# Substitutions in a minibinder against a Peribacillus peptidase

The target was the Peptidase M15C domain-containing protein from Peribacillus.

Target sequence: MTVKLKTLLDRSEKNMGSGIHPVVKESALEMVKRAYQEGIFVQISAGYRSMEEQAKLYGQGRLGYIYDGKNYSDLSKPRVTNAMPGQSYHNYGLAIDYFIVSDDGKNAVWTVDAKWKRVAAIGKSLGFAWGGDWSSLKDYPHLDMTGGLTYSQLKAGTKPRLISKVNGTTPPATQVESDVIIKDTPAKDSGNQTIKSIQRTLNSRYNAKIDVDGYYIMFLIQKKL

Starting binder sequence: MSIYEQIKTSPEKRKEYFEKYLLLKKVKTQAKDIKLTPEQEKKYNELKKAFKKYESPVFDAVAEKGGNEEDAMDAVFAVVAIEQLSLN

This is the structural model for those sequences.
């Protein structure tokens, strides 16, 4: 029995959570609809995660972790994440993860093929940036709409100006996009741009607190220990 | 040729397999409504073991500092990424 569109939409909405940015939510659900019309079954598996939820998860399996004056350390539970609060666009409701699912909707499809890339193309047409386009290690489930804002700007309270592309008609709202998102090309620049991207990910996802200089990953490994 | 030998000798296969490993891990840790099939679970564990063996010095160093397997796999993520960039 083929999974129904309503099932995929209901799961996706629940998984994105109420803290998801409304433009991100609308666009993600439209992507699921358009993929379904092409015979591709898509589910959003993750969306918003609050700073406090992130702190609780980060504190699992750790000693002495205090966030916002509260101790979230919990040695009774296994470590499940290295991302501290604020180190993920998910914490701001600006990122989602998607999967192609089996025809009955019960299992993940793990082959990144033409169907997976087609879903990403639909998502990009709706304004998402795709983790499968990263020049180094790729995060194929990842989609985000950051409005060009960095974690620092978002943590400081700056709000992205996102424009919905779902209906093709939006009141004029002009936002200057930041050029801080750098697509990797084979470059002649000082320090490797792909290493810089990985270093940024290590800082944002795992709180590695390392220089983003494009050199020497082995130093980063020792620093984490 | 085994997955371990491919990871050891082919930078392109190493990257491909690590990306697959990370994708499967994301399903295991994030998805509430969908599950890995038994075949996918077997592949996940096979990839995890192969990367642990490929980067055994990293795993040993992390363990000596009191880190767990997740810490070691995060460190391997960085090493694999750097090696794919053909660093000097």
């Amino acid at each position: 029995m083929t999974v129904k569109l309503k099932t995929l939409l209901d799961r996706s909405e629940k998984n994105m959570g109420s803290g998801i940015h409304p433009v991100v939510k609308e666009s993600a659900l439209e992507m699921v609809k358009r993929a379904y019309q092409e015979g591709i079954f898509v589910q959003i598996s993750a969306g918003y995660r609050s700073m406090e939820e992130q702190a609780k998860l980060y504190g699992q399996g750790r000693l002495g972790y205090i966030y916002d004056g509260k101790n979230y350390s919990d040695l009774s539970k296994p470590r499940v994440t290295n991302a501290m609060p604020g180190q993920s666009y998910h914490n701001y409701g600006l990122a989602i993860d998607y999967f192609i699912v089996s025809d009955d909707g019960k299992n993940a499809v793990w082959t990144v093929d033409a169907k997976w890339k087609r879903v990403a193309a639909i998502g990009k047409s709706l304004g998402f940036a795709w983790g499968g386009d990263w020049s180094s290690l790729k995060d194929y489930p990842h989609l985000d709409m950051t409005g060009g804002l960095t974690y620092s700007q978002l943590k400081a309270g700056t709000k992205p100006r996102l424009i919905s592309k779902v209906n093709g008609t939006t009141p004029p709202a002009t936002q200057v996009e930041s050029d801080v998102i750098i697509k990797d090309t084979p470059a002649k620049d000082s320090g490797n741009q792909t290493i810089k991207s990985i270093q940024r990910t290590l800082n944002s996802r795992y709180n590695a607190k390392i220089d983003v200089d494009g050199y020497y990953i082995m130093f980063l490994i020792q620093k984490k220990l | 040729m085994s997955i371990y030998e491919q990871i050891k000798t082919s930078p392109e296969k190493r990257k491909e397999y690590f990306e697959k490993y990370l994708l499967l891990k994301k399903v295991k840790t994030q998805a509430k409504d969908i599950k890995l099939t038994p075949e996918q679970e077997k592949k996940y564990n096979e990839l995890k073991k192969a990367f642990k063996k490929y980067e055994s010095p990293v795993f040993d160093a992390v363990a000596e500092k009191g880190g767990n397997e997740e810490d070691a796999m995060d460190a391997v993520f960085a090493v694999v990424a750097i090696e794919q960039l053909s660093l000097n």

Every structure here, and every gain, loss or preservation of binding, was computed rather than measured.

## K26S, Q30K, K65L and D71I

Scoring K26S, Q30K, K65L and D71I together suggested far poorer binding, and no reliable pose emerged. In the parent sequence, the starting binder at this point, Lys26 on helix 2 had formed salt bridges with target Asp97 and Asp139 while lying against Phe99 and Pro141. Binder Gln30 had hydrogen-bonded to the same Asp97, Asp71 had paired with target Arg79, and Lys65 had made no lasting contact. Serine and isoleucine cannot replace those charge pairs, which probably mattered, although no substitution was isolated.

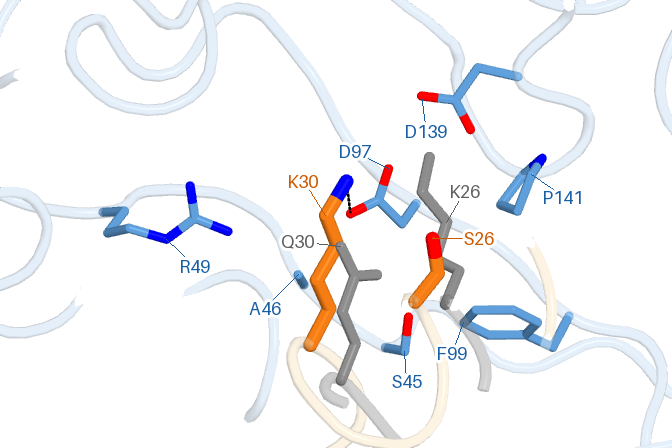
K26S and Q30K near target Asp97, Phe99 and Asp139, with old side chains gray, new ones orange and target residues blue. Each close-up shows one of several predicted models, with close polar atoms joined by dashes; a bond that most other predictions lack is treated as absent in the text.

## A61Y, E70D, F77L and L87Q

Engineered into the parent sequence, A61Y, E70D, F77L and L87Q loosened predicted binding. Binder positions 61 and 87 stayed clear of the target. On helix 4, Asp70 hydrogen-bonded to the backbone of target Arg79, which Glu70 had only grazed, and Leu77 rested on target Leu137 as Phe77 had. The smaller leucine may have covered it less well, but the contacts did not clearly explain the decline.

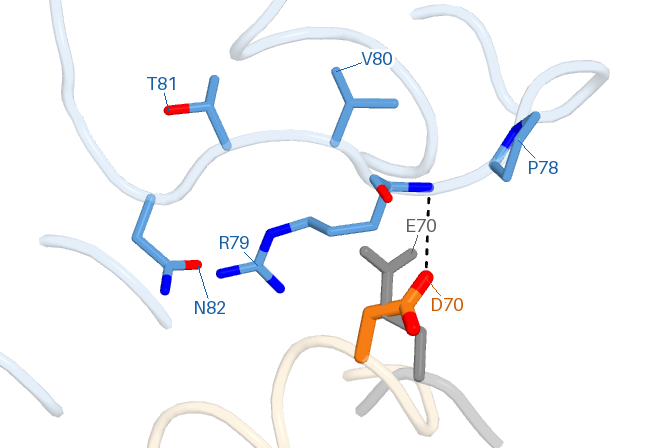
E70D beside target Arg79, Val80 and Thr81.

## I82Q

I82Q, compared with the parent sequence, was predicted to leave affinity about the same. Neither side chain at this helix 4 position engaged the target consistently. The binder shifted, bringing its Val62 onto target Ile198 and its Ala81 backbone into a hydrogen bond with target Ser136, without net benefit. Ile82 was retained.

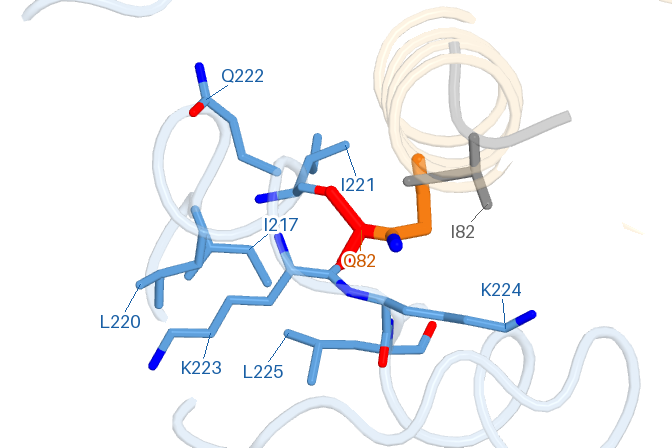
I82Q near target Ile217, Leu220 and Ile221.

## A61Q, F77K, V79A and I82E

With A61Q, F77K, V79A and I82E, the modeled binder held the target far less firmly and had no dependable pose. Of the original residues, only binder Phe77 had touched the target steadily, at Leu137. Putting a charged lysine against that hydrophobic side chain was a plausible cause, though the other substitutions could have contributed.

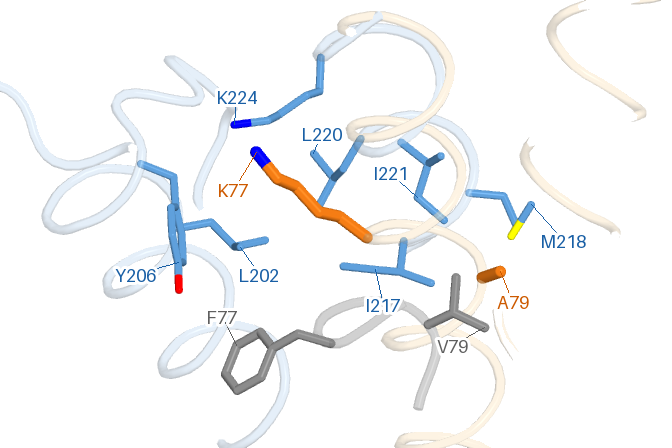
F77K and V79A superposed on the parent pose, with target Leu202, Tyr206 and Ile221.

## V27M and E70G

When V27M and E70G were modeled, the complex was stabilized, and this variant became the parent sequence. Val27, on helix 2, had contacted target Phe99 and Ala108. Methionine kept both and also reached target Trp110 and Trp116, as a longer, flexible nonpolar chain can among aromatic rings. Gly70 gave up the glutamate's marginal contacts. The pose moved too, placing binder Leu23 on target Pro141. Better hydrophobic filling was a reasonable explanation, but the substitutions were not tested separately.

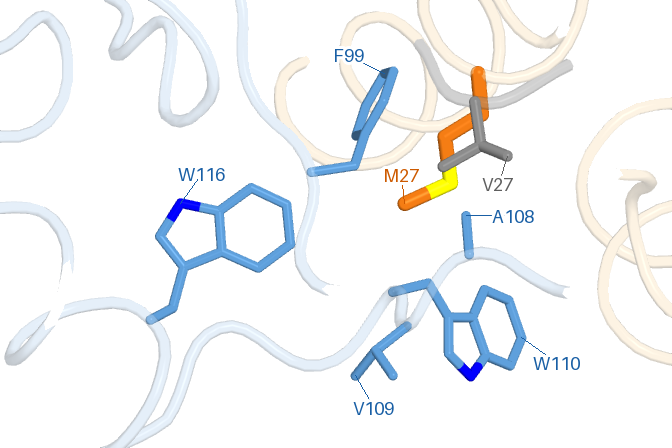
V27M among target Phe99, Ala108, Trp110 and Trp116.

## F18L, L23M, D33A and K43L

Scoring F18L, L23M, D33A and K43L suggested poorer binding. Binder Leu18 still met target Leu137, Leu43 still met target Trp110, and Met23 extended the leucine's contacts to target Val112 and Tyr140. In the loop after helix 2, however, Ala33 could not keep the aspartate's hydrogen bond to target Asn15. As the binder moved, its Lys15 also lost a hydrogen bond to the target Ser136 backbone, and its Met27 left target Trp116. Wider nonpolar contact apparently did not compensate.

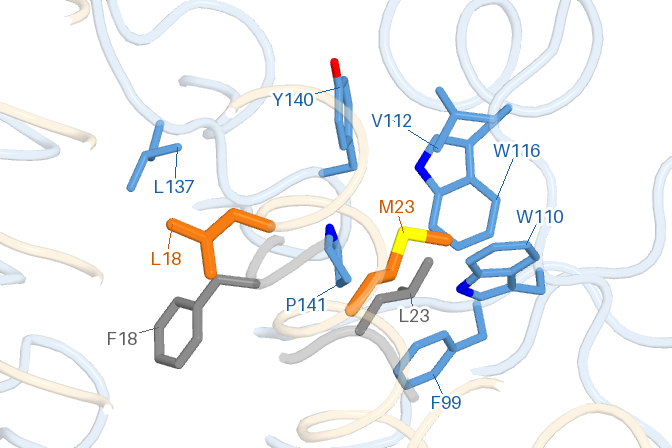
L23M and F18L with target Trp110, Trp116, Leu137 and Tyr140.

## E55F

Engineered into the parent sequence, E55F tightened predicted binding and was carried forward. Glu55, on helix 3, had lain against target Arg79, yet the phenylalanine found no consistent partner. The benefit therefore seemed indirect, through a changed pose: binder Glu19 hydrogen-bonded to target Tyr140, binder Asn68 bonded to the target Gly61 backbone, and binder Thr29 settled on target Val80. Binder Lys15 meanwhile let go of target Ser136 and Leu137.

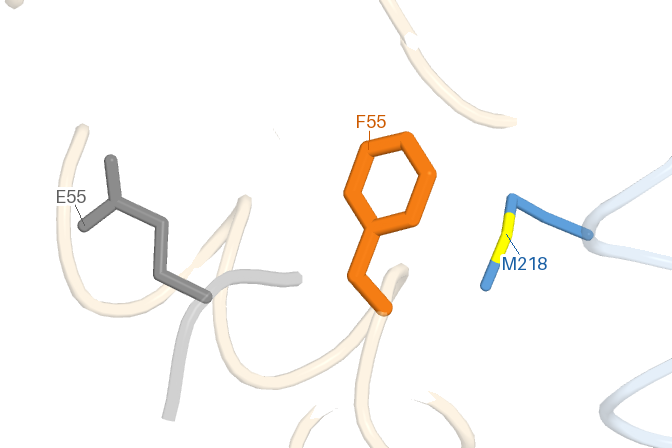
E55F near target Met218, with the parent superposed on the variant pose.

## K20L, A61Q, A75L and V79A

The combination of K20L, A61Q, A75L and V79A, compared with the parent sequence, was predicted to enhance affinity greatly, and it became the new parent. On helix 4, Leu75 reached target Tyr206 where alanine had made no steady contact, and on helix 3, Gln61 similarly reached target Leu225. Binder Ala79 only brushed target Ile221, while Leu20 touched target Trp110 less than the lysine had.

Leucine against a tyrosine ring was a good chemical match, but credit belonged to the set. A61Q and V79A had also been in the poorly scoring variant containing F77K, so that earlier result had not ruled them out.

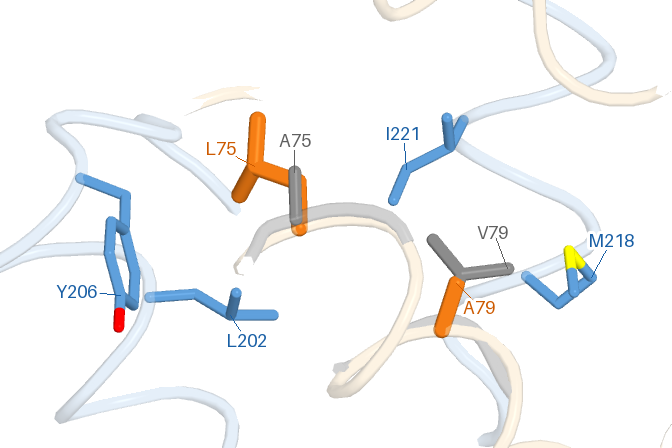
A75L and V79A near target Leu202, Tyr206 and Ile221, with the parent superposed on the variant pose.

## K32L, E39Y, E83L and Q84Y

With K32L, E39Y, E83L and Q84Y, the binder was expected to hold the target much less firmly. Lys32, in the loop, had contacted target Asn15 and made a backbone-to-backbone hydrogen bond with target Ser45; leucine barely reached either. Binder Tyr39 stayed on target Trp110. On helix 4, Leu83 lost the glutamate's contact with target Met218, and Tyr84 lost the glutamine's contact with target Ser136. Added hydrophobic bulk seemed to disturb the existing fit.

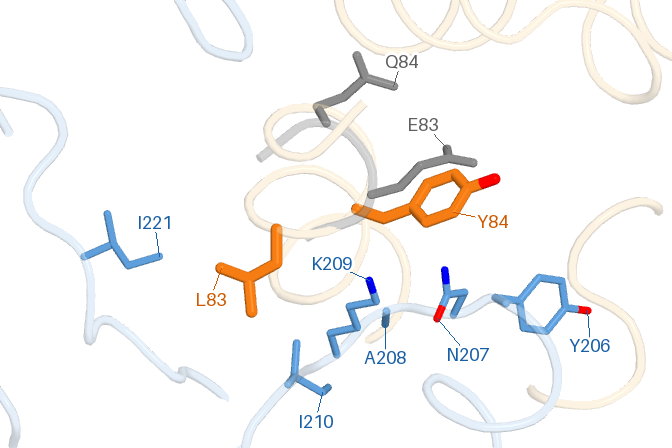
E83L and Q84Y near target Tyr206, Ala208 and Ile221, with the parent superposed on the variant pose.

## K26R, D33E, Y54T and F55L

When K26R, D33E, Y54T and F55L were modeled, the complex was severely destabilized, leaving no trustworthy pose. Each replaced an interface residue. Binder Lys26 had bridged target Asp97 and Asp139, and Asp33 had hydrogen-bonded to target Asn15 and Gln43. On helix 3, Tyr54 had bonded to target Gln222, and Phe55 had by then settled on target Met218. Lengthening the charged residues while shortening the aromatic ones may have spoiled several fits at once.

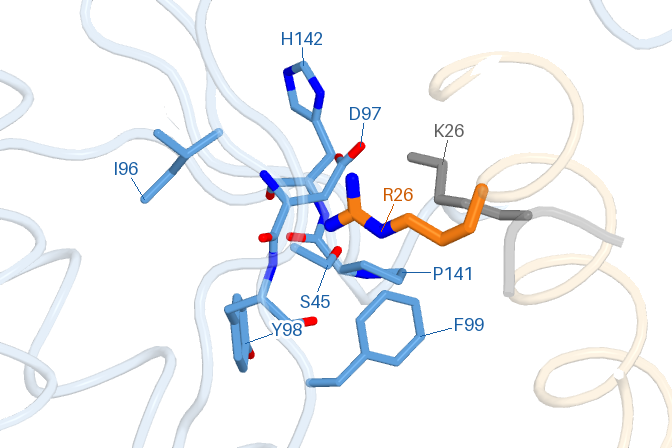
K26R superposed on the parent pose, with target Asp97, Phe99 and Pro141.

## L75F and E83A

Scoring L75F and E83A suggested much poorer binding. Binder Phe75 contacted target Leu202 in place of Tyr206, and Ala83 no longer reached target Met218. Farther away, binder Glu19 lost target Tyr140, and binder Gln30 lost its hydrogen bond to the target Val80 backbone. A bulkier ring, a shortened side chain or both may have altered how helix 4 sat, with effects reaching helix 2.

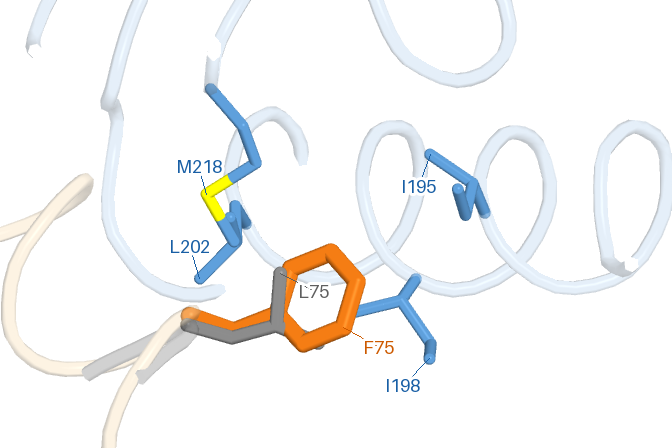
L75F near target Ile198, Leu202 and Met218, with the parent superposed on the variant pose.

## Q84N

Engineered into the parent sequence, Q84N roughly preserved predicted binding. The shorter amide, near the end of helix 4, stayed against target Ser136 and added a hydrogen bond to its backbone. The pose shifted, and binder Leu22 met target Leu137. The new bond may simply have replaced one to water, giving little net gain. Gln84 was kept.

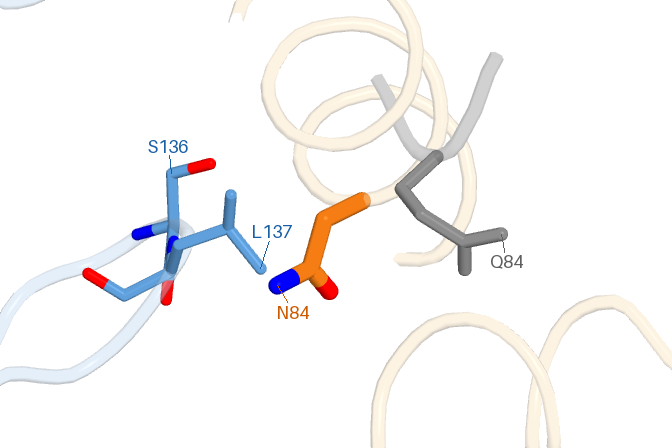
Q84N beside target Ser136 and Leu137.

## I34Y

I34Y, compared with the parent sequence, was predicted to reduce affinity. Ile34, in the binder loop, had rested on target Phe99 and Ala108. Tyrosine spread over target Val101, Lys106, Asn107 and Ala108 and hydrogen-bonded to target Gln43, but it left Phe99. The backbone bond between binder Lys32 and target Ser45 also disappeared, suggesting that the larger ring gained its contacts by displacing the loop.

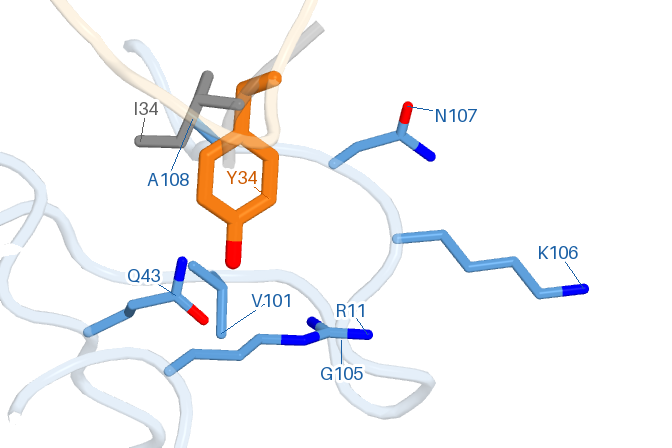
I34Y among target Gln43, Val101, Lys106, Asn107 and Ala108.

## K26R and E83K

With K26R and E83K, the modeled binder held the target far less firmly. Binder Arg26 kept the salt bridges to target Asp97 and Asp139 but lost the lysine's packing against Phe99 and Pro141, so matching the charge may not have been enough. Binder Lys83 left target Met218 and only grazed Ala208. The pose shifted, and binder Lys32 again lost its backbone bond to target Ser45. Either substitution could have been responsible.

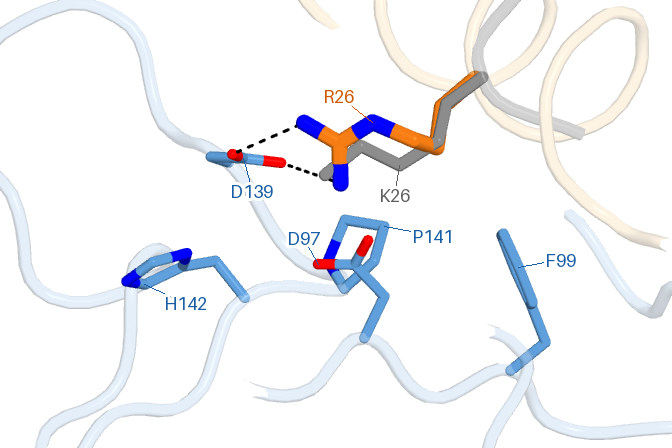
K26R with target Asp97, Phe99, Asp139 and Pro141.

## I34K, Q61D, F77K and E83M

When I34K, Q61D, F77K and E83M were modeled, the complex was strongly destabilized and could not be placed with confidence. Charges now stood where the binder had met nonpolar surface: Ile34 on target Phe99 and Ala108, Gln61 on target Leu225, and Phe77 on target Leu137. The cost of burying charge was a likely explanation, although replacing binder Glu83, which had contacted target Met218, could also have mattered.

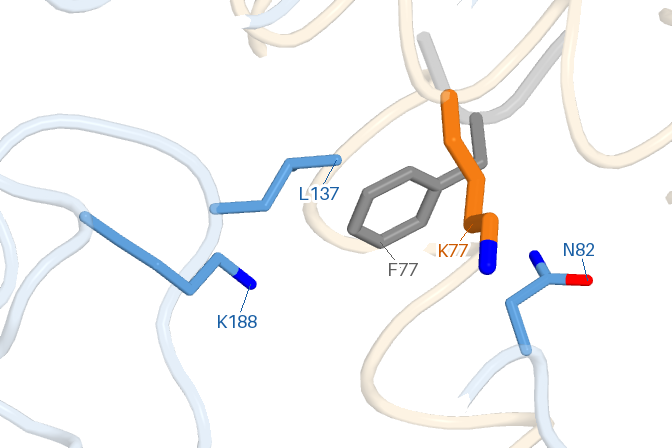
F77K superposed on the parent pose, with target Asn82 and Leu137.

## L24M

Scoring L24M suggested poorer binding. Methionine at this helix 2 position lay on target Trp110 just as leucine had, but the binder shifted. Its Gln30 traded the target Val80 backbone for hydrogen bonds to Ser45 and Asp97, its Ala31 left target Phe99, and its Lys32 left target Asn15. The branched leucine may have held the helix in a better register, though the local contact alone did not explain the difference.

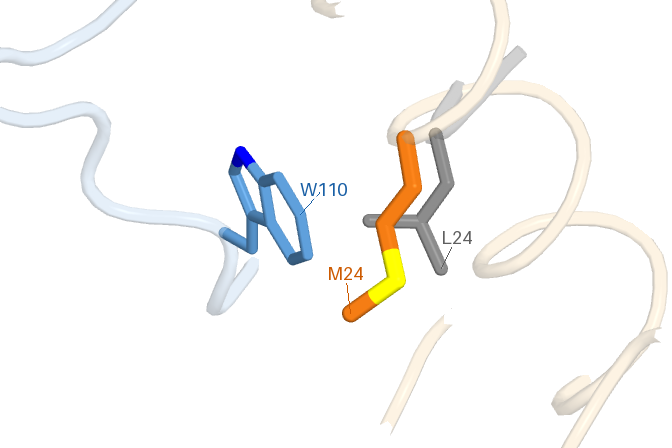
L24M against target Trp110.

## E19V, K32G, Q40R and A79L

Engineered into the parent sequence, E19V, K32G, Q40R and A79L markedly loosened predicted binding. Binder Val19 still touched target Leu137 and Tyr140 but could not make the glutamate's hydrogen bonds to Tyr140 and the Lys138 backbone. Binder Gly32 lost target Asn15 and Ser45. Binder Arg40 stayed on target Trp110 without the glutamine's bond to the Ala108 backbone, and Leu79 made no lasting contact. The combined loss of polar anchors probably accounted for much of the decline.

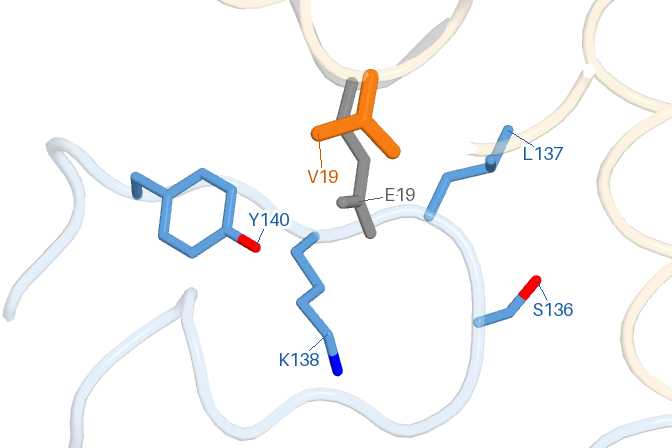
E19V beside target Leu137, Lys138 and Tyr140.

## The resulting design and the target's preferences

The best design carried K20L, V27M, E55F, A61Q, E70G, A75L and V79A. It was predicted to bind far better than the starting binder, with a confidently modeled interface.

Final binder sequence: MSIYEQIKTSPEKRKEYFELYLLLKKMKTQAKDIKLTPEQEKKYNELKKAFKKYFSPVFDQVAEKGGNEGDAMDLVFAAVAIEQLSLN

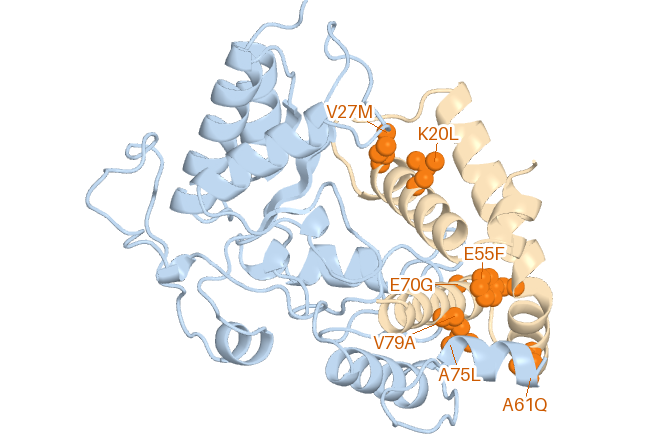
The whole final complex, with the target pale blue, the binder pale orange and side chains that differ from the start as orange spheres.

The predictions favored nonpolar side chains of the right size over the target's hydrophobic patches. Binder Leu23, Leu24, Met27 and Ile34 covered the region around target Phe99, Ala108 and Trp110, while binder Phe18 and Phe77 covered target Leu137. Against the target's C-terminal region, the preferred design placed Leu75 on Tyr206, Phe55 and Glu83 on Met218, and Gln61 on Leu225.

Among the binder's polar residues, the models favored lysine at 26 for target Asp97 and Asp139, glutamate at 19 for target Lys138 and Tyr140, and acidic residues at 71 and 74 for target Arg79. They also favored glutamine at 40 and an undisturbed Lys32–Asp33 loop along target Asn15, Gln43 and Ser45. Binder position 84 accepted either amide.

The predictions disfavored tyrosine at binder position 34 and methionine at 24. Variants that put charge against hydrophobic patches, removed polar anchors, or replaced binder Lys26 or Glu83 also fared poorly, though always with several substitutions at once. Extra contacts alone were an unreliable guide, particularly when they came at the expense of existing ones.